# Lecture notes: binder changes against a Roadblock/LAMTOR2 domain protein

The target is the Roadblock/LAMTOR2 domain-containing protein from Chloracidobacterium; the sequence shown may be one domain of it.

Target sequence: MTFLELLEGILARVEGSVGIAIMGLDGLAIEQAQVPSKMELGERVALIATSHATLLRNTMRMSSDTGVGALSELTLMSDEFLLVVRLIGREYFIILALSPGGNLGRARFELRKAHLLLEREFV

Starting binder, a 73-residue minibinder: EKTVTLDGNTVTFKPNGDGTGTITVEFKVPASLPKLAKKISATVTSSEENLEKWAEILVKAFKETVKELEKQQ

Backbone model:
Amino acid sequence: MTFLELLEGILARVEGSVGIAIMGLDGLAIEQAQVPSKMELGERVALIATSHATLLRNTMRMSSDTGVGALSELTLMSDEFLLVVRLIGREYFIILALSPGGNLGRARFELRKAHLLLEREFV
Amino acid sequence: EKTVTLDGNTVTFKPNGDGTGTITVEFKVPASLPKLAKKISATVTSSEENLEKWAEILVKAFKETVKELEKQQ
Repeated sequence: MTFLELLEGILARVEGSVGIAIMGLDGLAIEQAQVPSKMELGERVALIATSHATLLRNTMRMSSDTGVGALSELTLMSDEFLLVVRLIGREYFIILALSPGGNLGRARFELRKAHLLLEREFV
Repeated sequence: EKTVTLDGNTVTFKPNGDGTGTITVEFKVPASLPKLAKKISATVTSSEENLEKWAEILVKAFKETVKELEKQQ
């Protein structure tokens, strides 16, 4: 199973999906996919996600420094979309963008499953 | 459920009833960064004993993020 096949499967199974990516904390995308009928919104989400990746990176650094525990999941909500972010190891994350009415619970479940699969690839 | 203000940000603590709780921070987005969002919030679920620390981390991380984004303009 390729990364693209994994990501496209998640988009198909999660209601309200807009786009999804596997990224390094350095901002480099390993793979990405978008819902075809929402391509223009997906491009907008990608632009905004760069700013949110900075917040994620700083949150992870500060949580690690304080010893409060590991951040494994962060949900960000804005006017236009929801972002569900799940950390993979210490250097990568998977980010799924949903429209405001999207199925957040299913998104979290699908990202947890993907994390377990991807953990073998990045360890 | 409890709501407080931390450094201009609205913080909501919601216990889940099983020793865990949810912290939600609604951030005060500065006018200098309209691209960040008109409204932005973050939610973390953790043990109840760590929720205050998570609120501090989120607020500090947001402040640092704002500084970094402002330098890029």

Every structure and every outcome below was computed; no assay has tested whether any of these designs binds.

1. The first candidate carried two changes to the starting design, Ile57→Val and Gln72→Lys, both in the binder's first helix. Ile57 lay against the target's Met62, Ser63, Thr66 and Val68, while Gln72, near the chain's end, had no steady target contact. The candidate was predicted to bind about as well as the starting design, which therefore stayed the best design so far. Val57 kept Met62 and Ser63 but lost Thr66 and Val68, as might be expected of a smaller side chain, and Lys72 still touched nothing steadily. The contacts do not show why that loss cost so little.

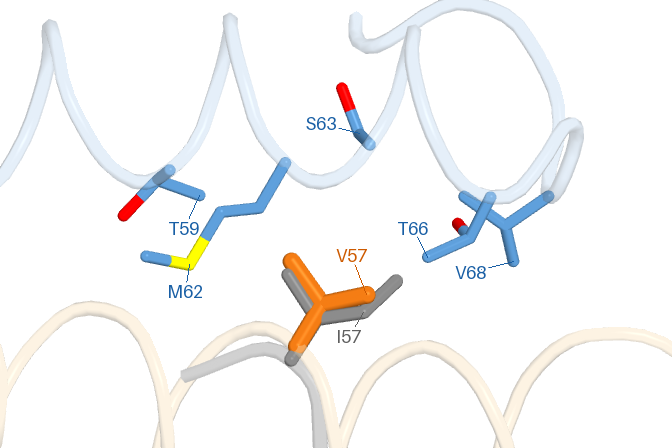
Ile57→Val in close-up, with the old side chain in gray, the new one in orange and the target's Thr59, Met62, Ser63, Thr66 and Val68 in blue. These views use one predicted model apiece and draw its polar contacts as dashes; the text counts only contacts that most of the models share.

2. The next candidate combined Asn16→Asp, in a loop away from the target, with Ser41→Glu, in the binder's fourth strand. Ser41 paired backbone to backbone with the target's Met77; Asn16 had no steady contact. This candidate was a far better predicted binder and became the best design so far, so both changes were carried forward. Glu41 now paired through its backbone with Thr75 and formed a salt bridge with the target's Arg108, a natural match of opposite charges. Elsewhere, binder Lys35 gained a salt bridge with Glu80, though it also sat near the like-charged Arg44, and Leu36 settled on His52. Asp16 still touched nothing, but this trial alone cannot divide the credit.

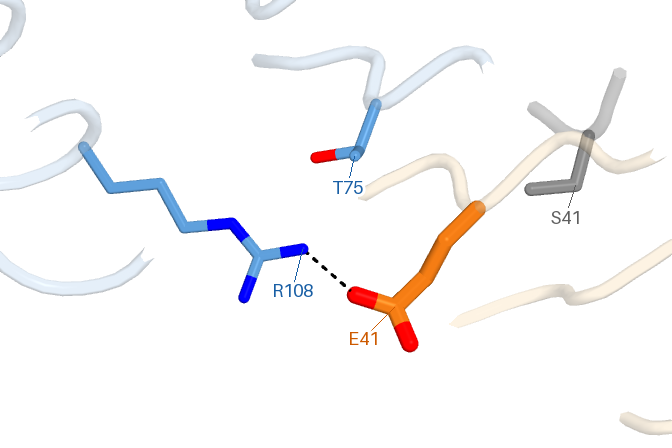
Ser41→Glu in close-up, with the old binder laid onto the new pose and the target's Thr75 and Arg108 shown.

3. Trp54→Phe came next, in the binder's helix. Trp54 covered the target's Ser63, Val68, Gly69, Ala70 and Leu71, and its side chain hydrogen-bonded to the backbone of Val68. In silico, the candidate was level with the best design so far, which was kept. Phe54 still covered all of those residues except Leu71, but it cannot make the hydrogen bond. Probably its remaining aromatic surface made up for most of what was lost.

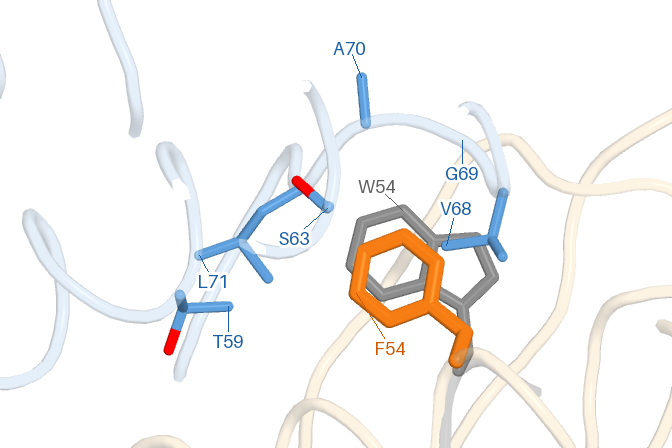
Trp54→Phe in close-up, with the target's Thr59, Ser63, Val68, Gly69, Ala70 and Leu71.

4. This candidate paired Ile40→Asn, in the strand, with Glu64→Leu, in the helix. Ile40 rested on the target's Leu76 and Glu64 on its Met62. The predicted binding was essentially unchanged, and the best design so far stayed in place. Asn40 remained against Leu76, while Leu64 touched Asn58 as well as Met62. Binder Ala37 gained contact with Met77, and Glu68 lost its contact with Thr54. Retained contacts at both positions may explain the tie, but a small gain at one could also be hiding a small loss at the other.

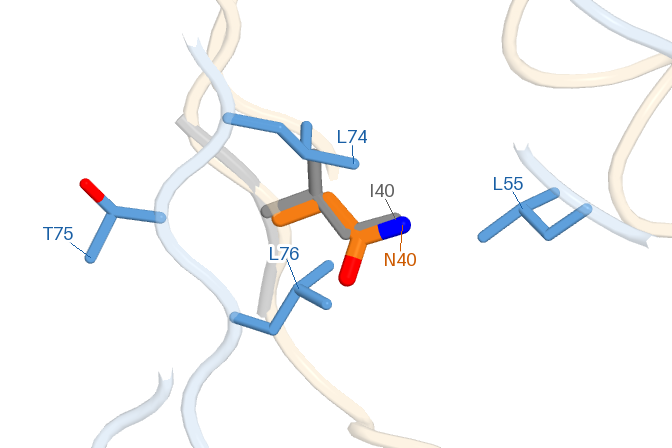
Ile40→Asn in close-up, with the target's Leu55, Leu74, Thr75 and Leu76.

5. Two neighbors changed together here: Ala37→Leu, in a loop, and Lys38→Glu, at the start of the strand. Ala37 hydrogen-bonded through its backbone to the target's His52 and lay on Leu76. Lys38 paired with the backbone of Met77 and formed a salt bridge with Asp79. The candidate was a far poorer predicted binder and was set aside. Leu37 made only slight contact with His52, Leu55 and Leu76. Glu38 lost the backbone pairing and sat close to Asp79, where two negative charges should repel. That reversal of charge is a likely contributor, but the trial does not separate it from the change at 37.

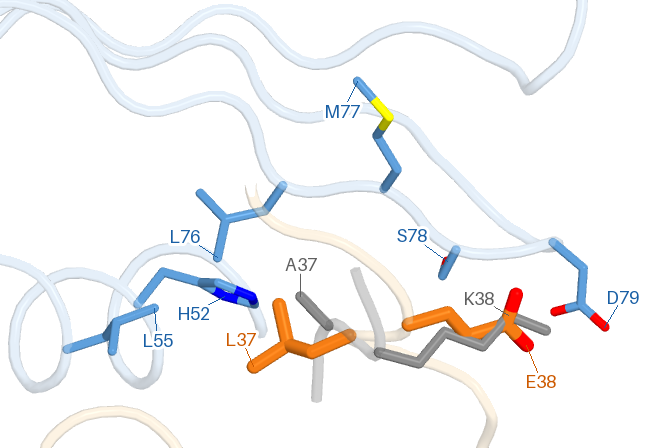
Ala37→Leu and Lys38→Glu in close-up, with the target's His52, Leu55, Leu76, Met77, Ser78 and Asp79.

6. Glu41→Ser was then tried alone, restoring the starting residue at 41 while keeping Asp16. Glu41 held the salt bridge with the target's Arg108 and the backbone pairing with Thr75. The candidate greatly underperformed the best design so far in silico, and Glu41 was retained. Ser41 paired with Met77 again, and binder Lys35 lost its salt bridge with Glu80. Serine carries no charge to offer Arg108, which probably accounts for part of the loss. The result also suggests that Glu41, rather than Asp16, supplied most of the earlier gain.

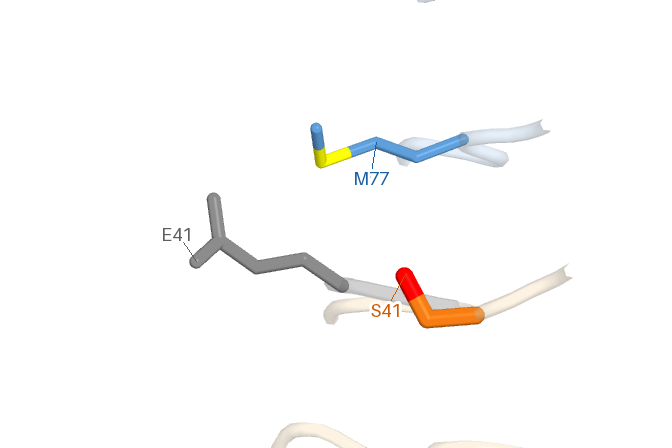
Glu41→Ser in close-up, with the old binder laid onto the new pose and the target's Met77.

7. This candidate joined Ala42→Arg, in the strand, to Ile57→Leu, in the helix. Ala42 only grazed the target's Leu71, Glu73 and Leu74; Ile57 lay on Met62, Ser63, Thr66 and Val68. The result was a large predicted loss, and neither change was kept. Arg42 gained contact with Leu71 and Leu74 and a side-chain hydrogen bond to the backbone of Ala70, yet binder Thr43 lost its backbone pairing with Ser72 and Glu73. Leu57 gave up Val68. The long arginine may have disturbed the strand pairing, but the pair leaves the blame undivided.

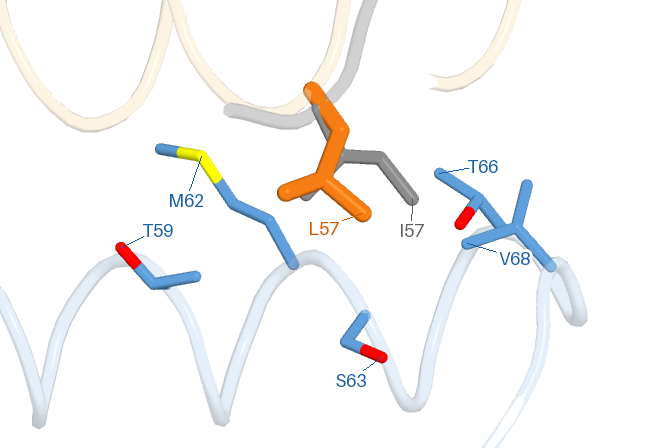
Ile57→Leu in close-up, with the target's Thr59, Met62, Ser63, Thr66 and Val68.

8. Glu64→Pro was a single change in the middle of the helix, where Glu64 rested on the target's Met62. The candidate was a far poorer predicted binder, so Glu64 remained. Pro64 merely brushed Asn58. Farther away, Leu36 moved from His52 to Ile48, and Lys35 lost its salt bridge with Glu80. Proline fits poorly inside a helix, so the likely harm was to the binder's own shape more than to one contact.

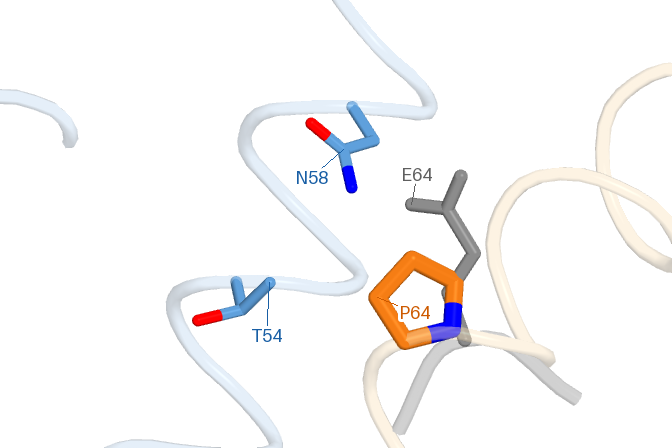
Glu64→Pro in close-up, with the old binder laid onto the new pose and the target's Thr54 and Asn58.

9. Ala42→Arg now stood alone, with Ile57 unchanged. As before, Ala42 made only light contact with the target's Leu71, Glu73 and Leu74. The candidate was a poorer predicted binder, though not by the widest margin, and Ala42 was kept. Arg42 again reached Leu71, Leu74 and the backbone of Ala70, and Thr43 again lost its pairing with Ser72 and Glu73. More contacts at 42 therefore did not bring better predicted binding, perhaps because a bulky side chain there costs the strand its pairing.

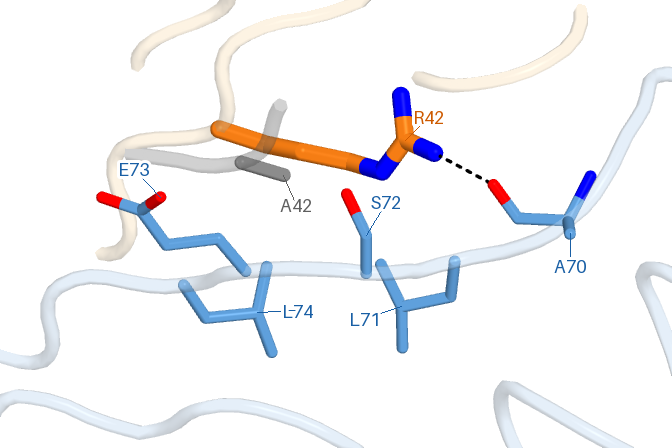
Ala42→Arg in close-up, with the target's Ala70, Leu71, Ser72, Glu73 and Leu74.

10. Leu36→His and Ala37→His were made together in the loop before the strand. Leu36 lay on the target's His52; Ala37 hydrogen-bonded through its backbone to His52 and touched Leu76. The candidate fell far behind in silico, and both original residues stayed. His36 moved to Ile48. His37 touched Ile48 and His52 and hydrogen-bonded to Ser51 and to the backbone of Ile48. These new contacts came with the loss of Lys38's backbone pairing with Met77 and Lys35's salt bridge with Glu80, which may have outweighed them.

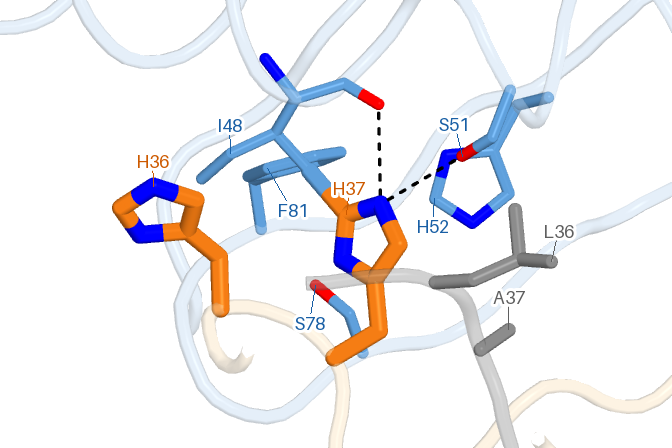
Leu36→His and Ala37→His in close-up, with the old binder laid onto the new pose and the target's Ile48, Ser51, His52, Ser78 and Phe81.

11. Glu41→Leu put a greasy side chain where Glu41 had bridged to the target's Arg108 and paired with Thr75. This was a predicted loss, and Glu41 stayed. Leu41 lay on Met77 instead, without the listed pairing to Thr75, while Ile40 and Phe62 gained contacts with His52 and Leu55. Leucine cannot answer Arg108's charge, and the added nonpolar contact apparently did not compensate.

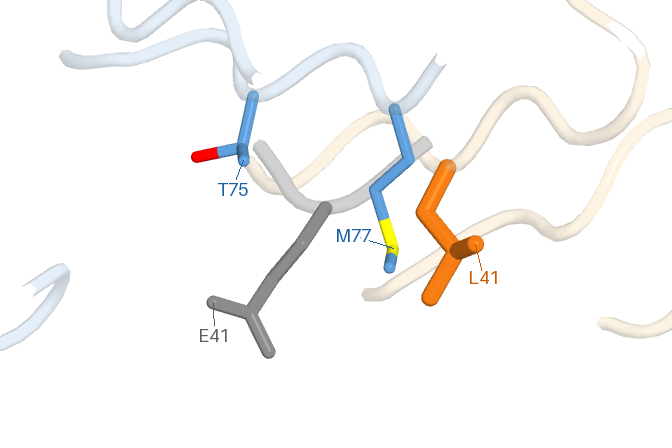
Glu41→Leu in close-up, with the old binder laid onto the new pose and the target's Thr75 and Met77.

12. Glu41→Lys and Val44→Phe were combined in the strand. Glu41 had its salt bridge with the target's Arg108 and its pairing with Thr75; Val44 lay on Leu71. The candidate was a poorer predicted binder, and neither change was adopted. Lys41 kept the Thr75 pairing but, being positive, could not form a salt bridge with Arg108. Phe44 had only marginal contact with Ala70, and the backbone pairings from Thr43 to Ser72 and Thr45 to Ala70 disappeared. The lost charge match probably mattered, but the share due to Phe44 is unknown.

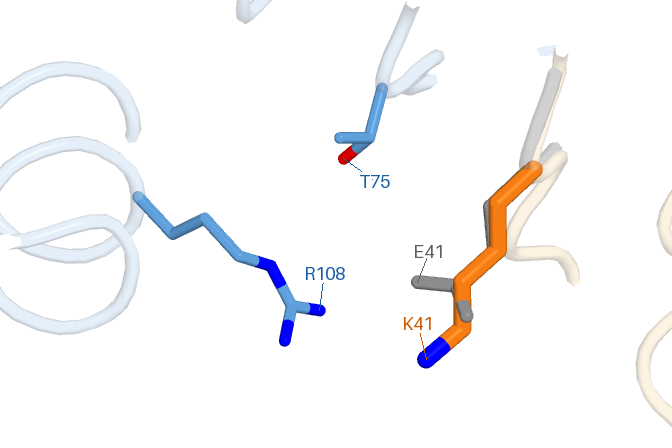
Glu41→Lys in close-up, with the target's Thr75 and Arg108.

13. Glu41→Ser returned, this time with Phe62→Tyr in the helix. Glu41 held Arg108 and Thr75 of the target, while Phe62 just reached Leu55. The candidate was far poorer by prediction, leaving the best design so far unchanged. Ser41 touched Thr75, Leu76 and Met77 only lightly, and Tyr62 did no more at Leu55 than Phe62 had. The missing charge at 41 again offers a plausible reason; whatever Tyr62 contributed did not rescue the pair.

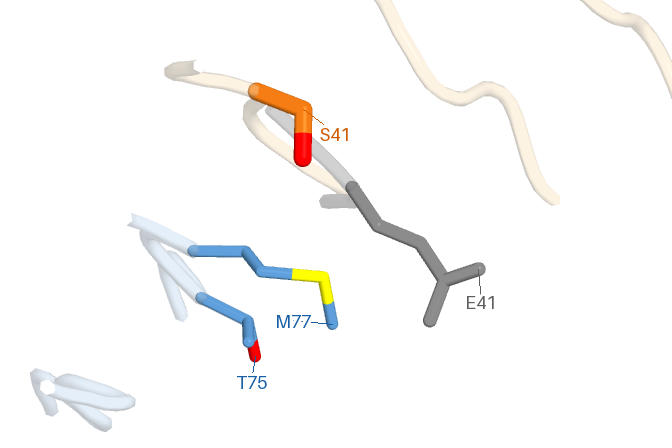
Glu41→Ser in close-up, with the old binder laid onto the new pose and the target's Thr75 and Met77.

14. Lys39→Arg was a charge-preserving change in the strand. Lys39 paired with the backbone of the target's Met77 and rested on its side chain. The candidate was a far poorer predicted binder, and Lys39 stayed. Arg39 had only faint contact with Met77, Ser78 and Asp79. The pairing shifted, with Glu41 now opposite Met77 and Thr43 opposite Thr75, and Lys35 lost Glu80. Since charge was conserved, the shifted pairing is the likelier problem, though the contacts do not show why arginine caused it.

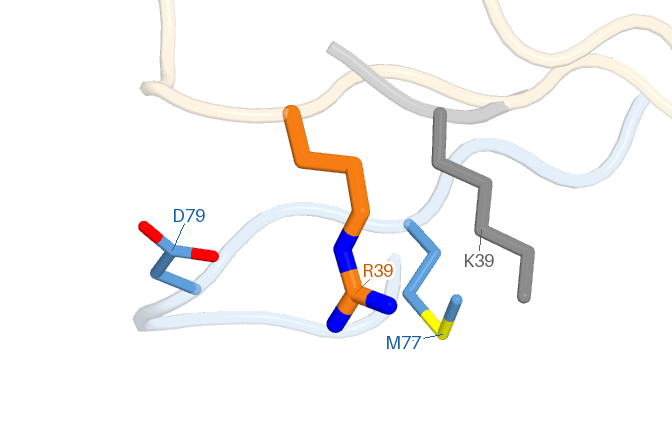
Lys39→Arg in close-up, with the old binder laid onto the new pose and the target's Met77 and Asp79.

15. Thr43→Val changed a strand residue that paired through its backbone with the target's Ser72 and Glu73. The candidate was far poorer in silico, and Thr43 was kept. Val43 preserved both pairings, and Phe62 even settled more firmly on Leu55. Lys35's salt bridge with Glu80 and Ala37's backbone hydrogen bond to His52 were lost. Nothing at position 43 itself explains so large a drop.

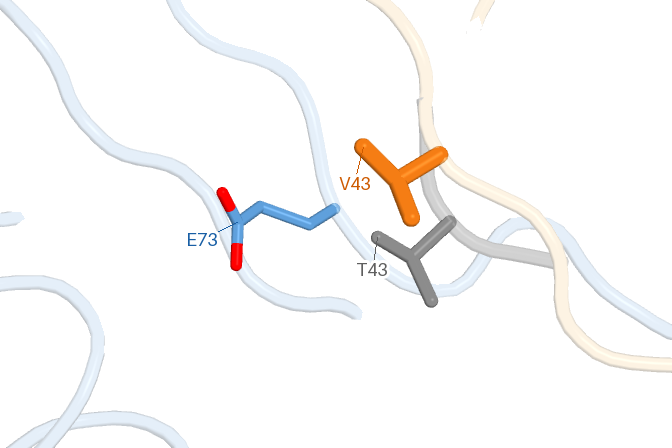
Thr43→Val in close-up, with the target's Glu73.

16. Thr45→Met, in the strand, accompanied Trp54→Tyr, in the helix. Thr45 paired with the backbone of the target's Ala70; Trp54 covered Ser63 through Leu71 and hydrogen-bonded to Val68's backbone. The candidate matched the best design so far in predicted binding but did not replace it. Met45 kept its pairing. Tyr54 touched Thr59, Ser63, Val68 and Gly69, losing Ala70, Leu71 and the hydrogen bond. The retained aromatic contact may have limited the cost, although Met45 could have offset some of it.

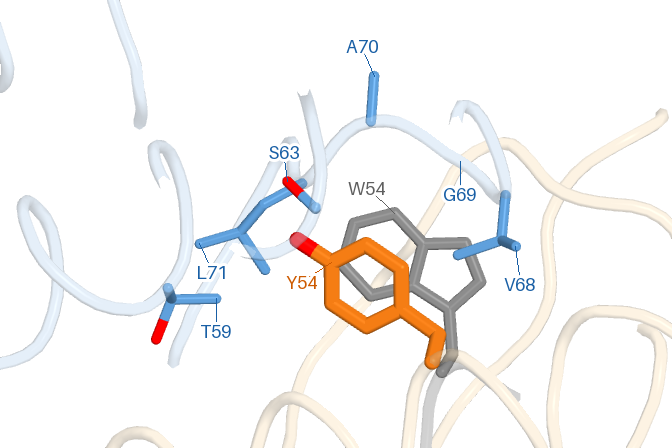
Trp54→Tyr in close-up, with the target's Thr59, Ser63, Val68, Gly69, Ala70 and Leu71.

17. Phe62→Tyr was tested alone, with Glu41 in place. Phe62 made slight contact with the target's Leu55. The candidate outperformed the best design so far in silico and took its place, carrying Tyr62 forward with Asp16 and Glu41. Tyr62 lay more fully on Leu55, while Lys35 lost its salt bridge with Glu80. Tyrosine keeps the aromatic ring and adds a polar hydroxyl, which may suit a partly exposed edge, but no new hydrogen bond was seen to account for the gain.

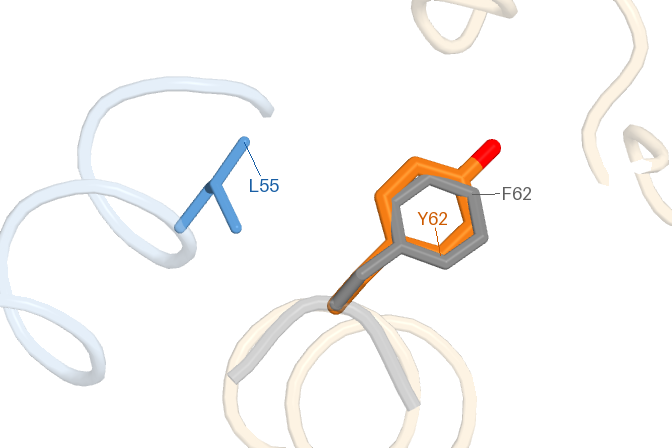
Phe62→Tyr in close-up, with the target's Leu55.

The overall best was this last candidate, which differs from the starting design by Asn16→Asp, Ser41→Glu and Phe62→Tyr and is a far better predicted binder.

Final binder sequence: EKTVTLDGNTVTFKPDGDGTGTITVEFKVPASLPKLAKKIEATVTSSEENLEKWAEILVKAYKETVKELEKQQ

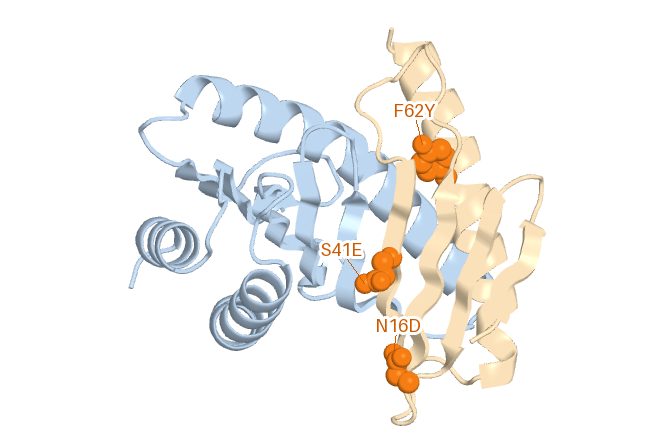
The whole final complex, with the target in pale blue, the binder in pale orange and the side chains that differ from the start as orange spheres.

What does this target want from a binder? The predictions favor a strand that pairs with target residues 70 to 77, beside a helix that covers Met62, Ser63, Val68 and Leu55. In the strand, position 41 calls for an acid facing Arg108: serine, leucine and lysine all fared worse there, although lysine came with a second change. Position 42 favors small alanine over arginine. Lys39 and Thr43 are best left alone, since even similar residues brought large predicted losses. Just before and at the strand's start, Leu36, Ala37 and Lys38 also deserve caution, but they were changed only in pairs, so their separate roles are unsettled.

In the helix, position 54 needs an aromatic side chain; tryptophan, phenylalanine and tyrosine gave similar predictions, the last alongside Met45. Position 57 suits a branched nonpolar residue, with valine about equal to isoleucine in the starting design; leucine was tried only beside the harmful Arg42. Position 62 favors tyrosine over phenylalanine when Glu41 is present. Positions 40 and 64 tolerated asparagine and leucine together, but proline at 64 should be avoided.

Two wider lessons follow. Extra contacts do not guarantee a better prediction, as Arg42 showed, and keeping the strand's pairing appears to matter more. Nor should the salt bridge between Lys35 and Glu80 be read as decisive: it vanished in many poorer candidates, but also in the best one.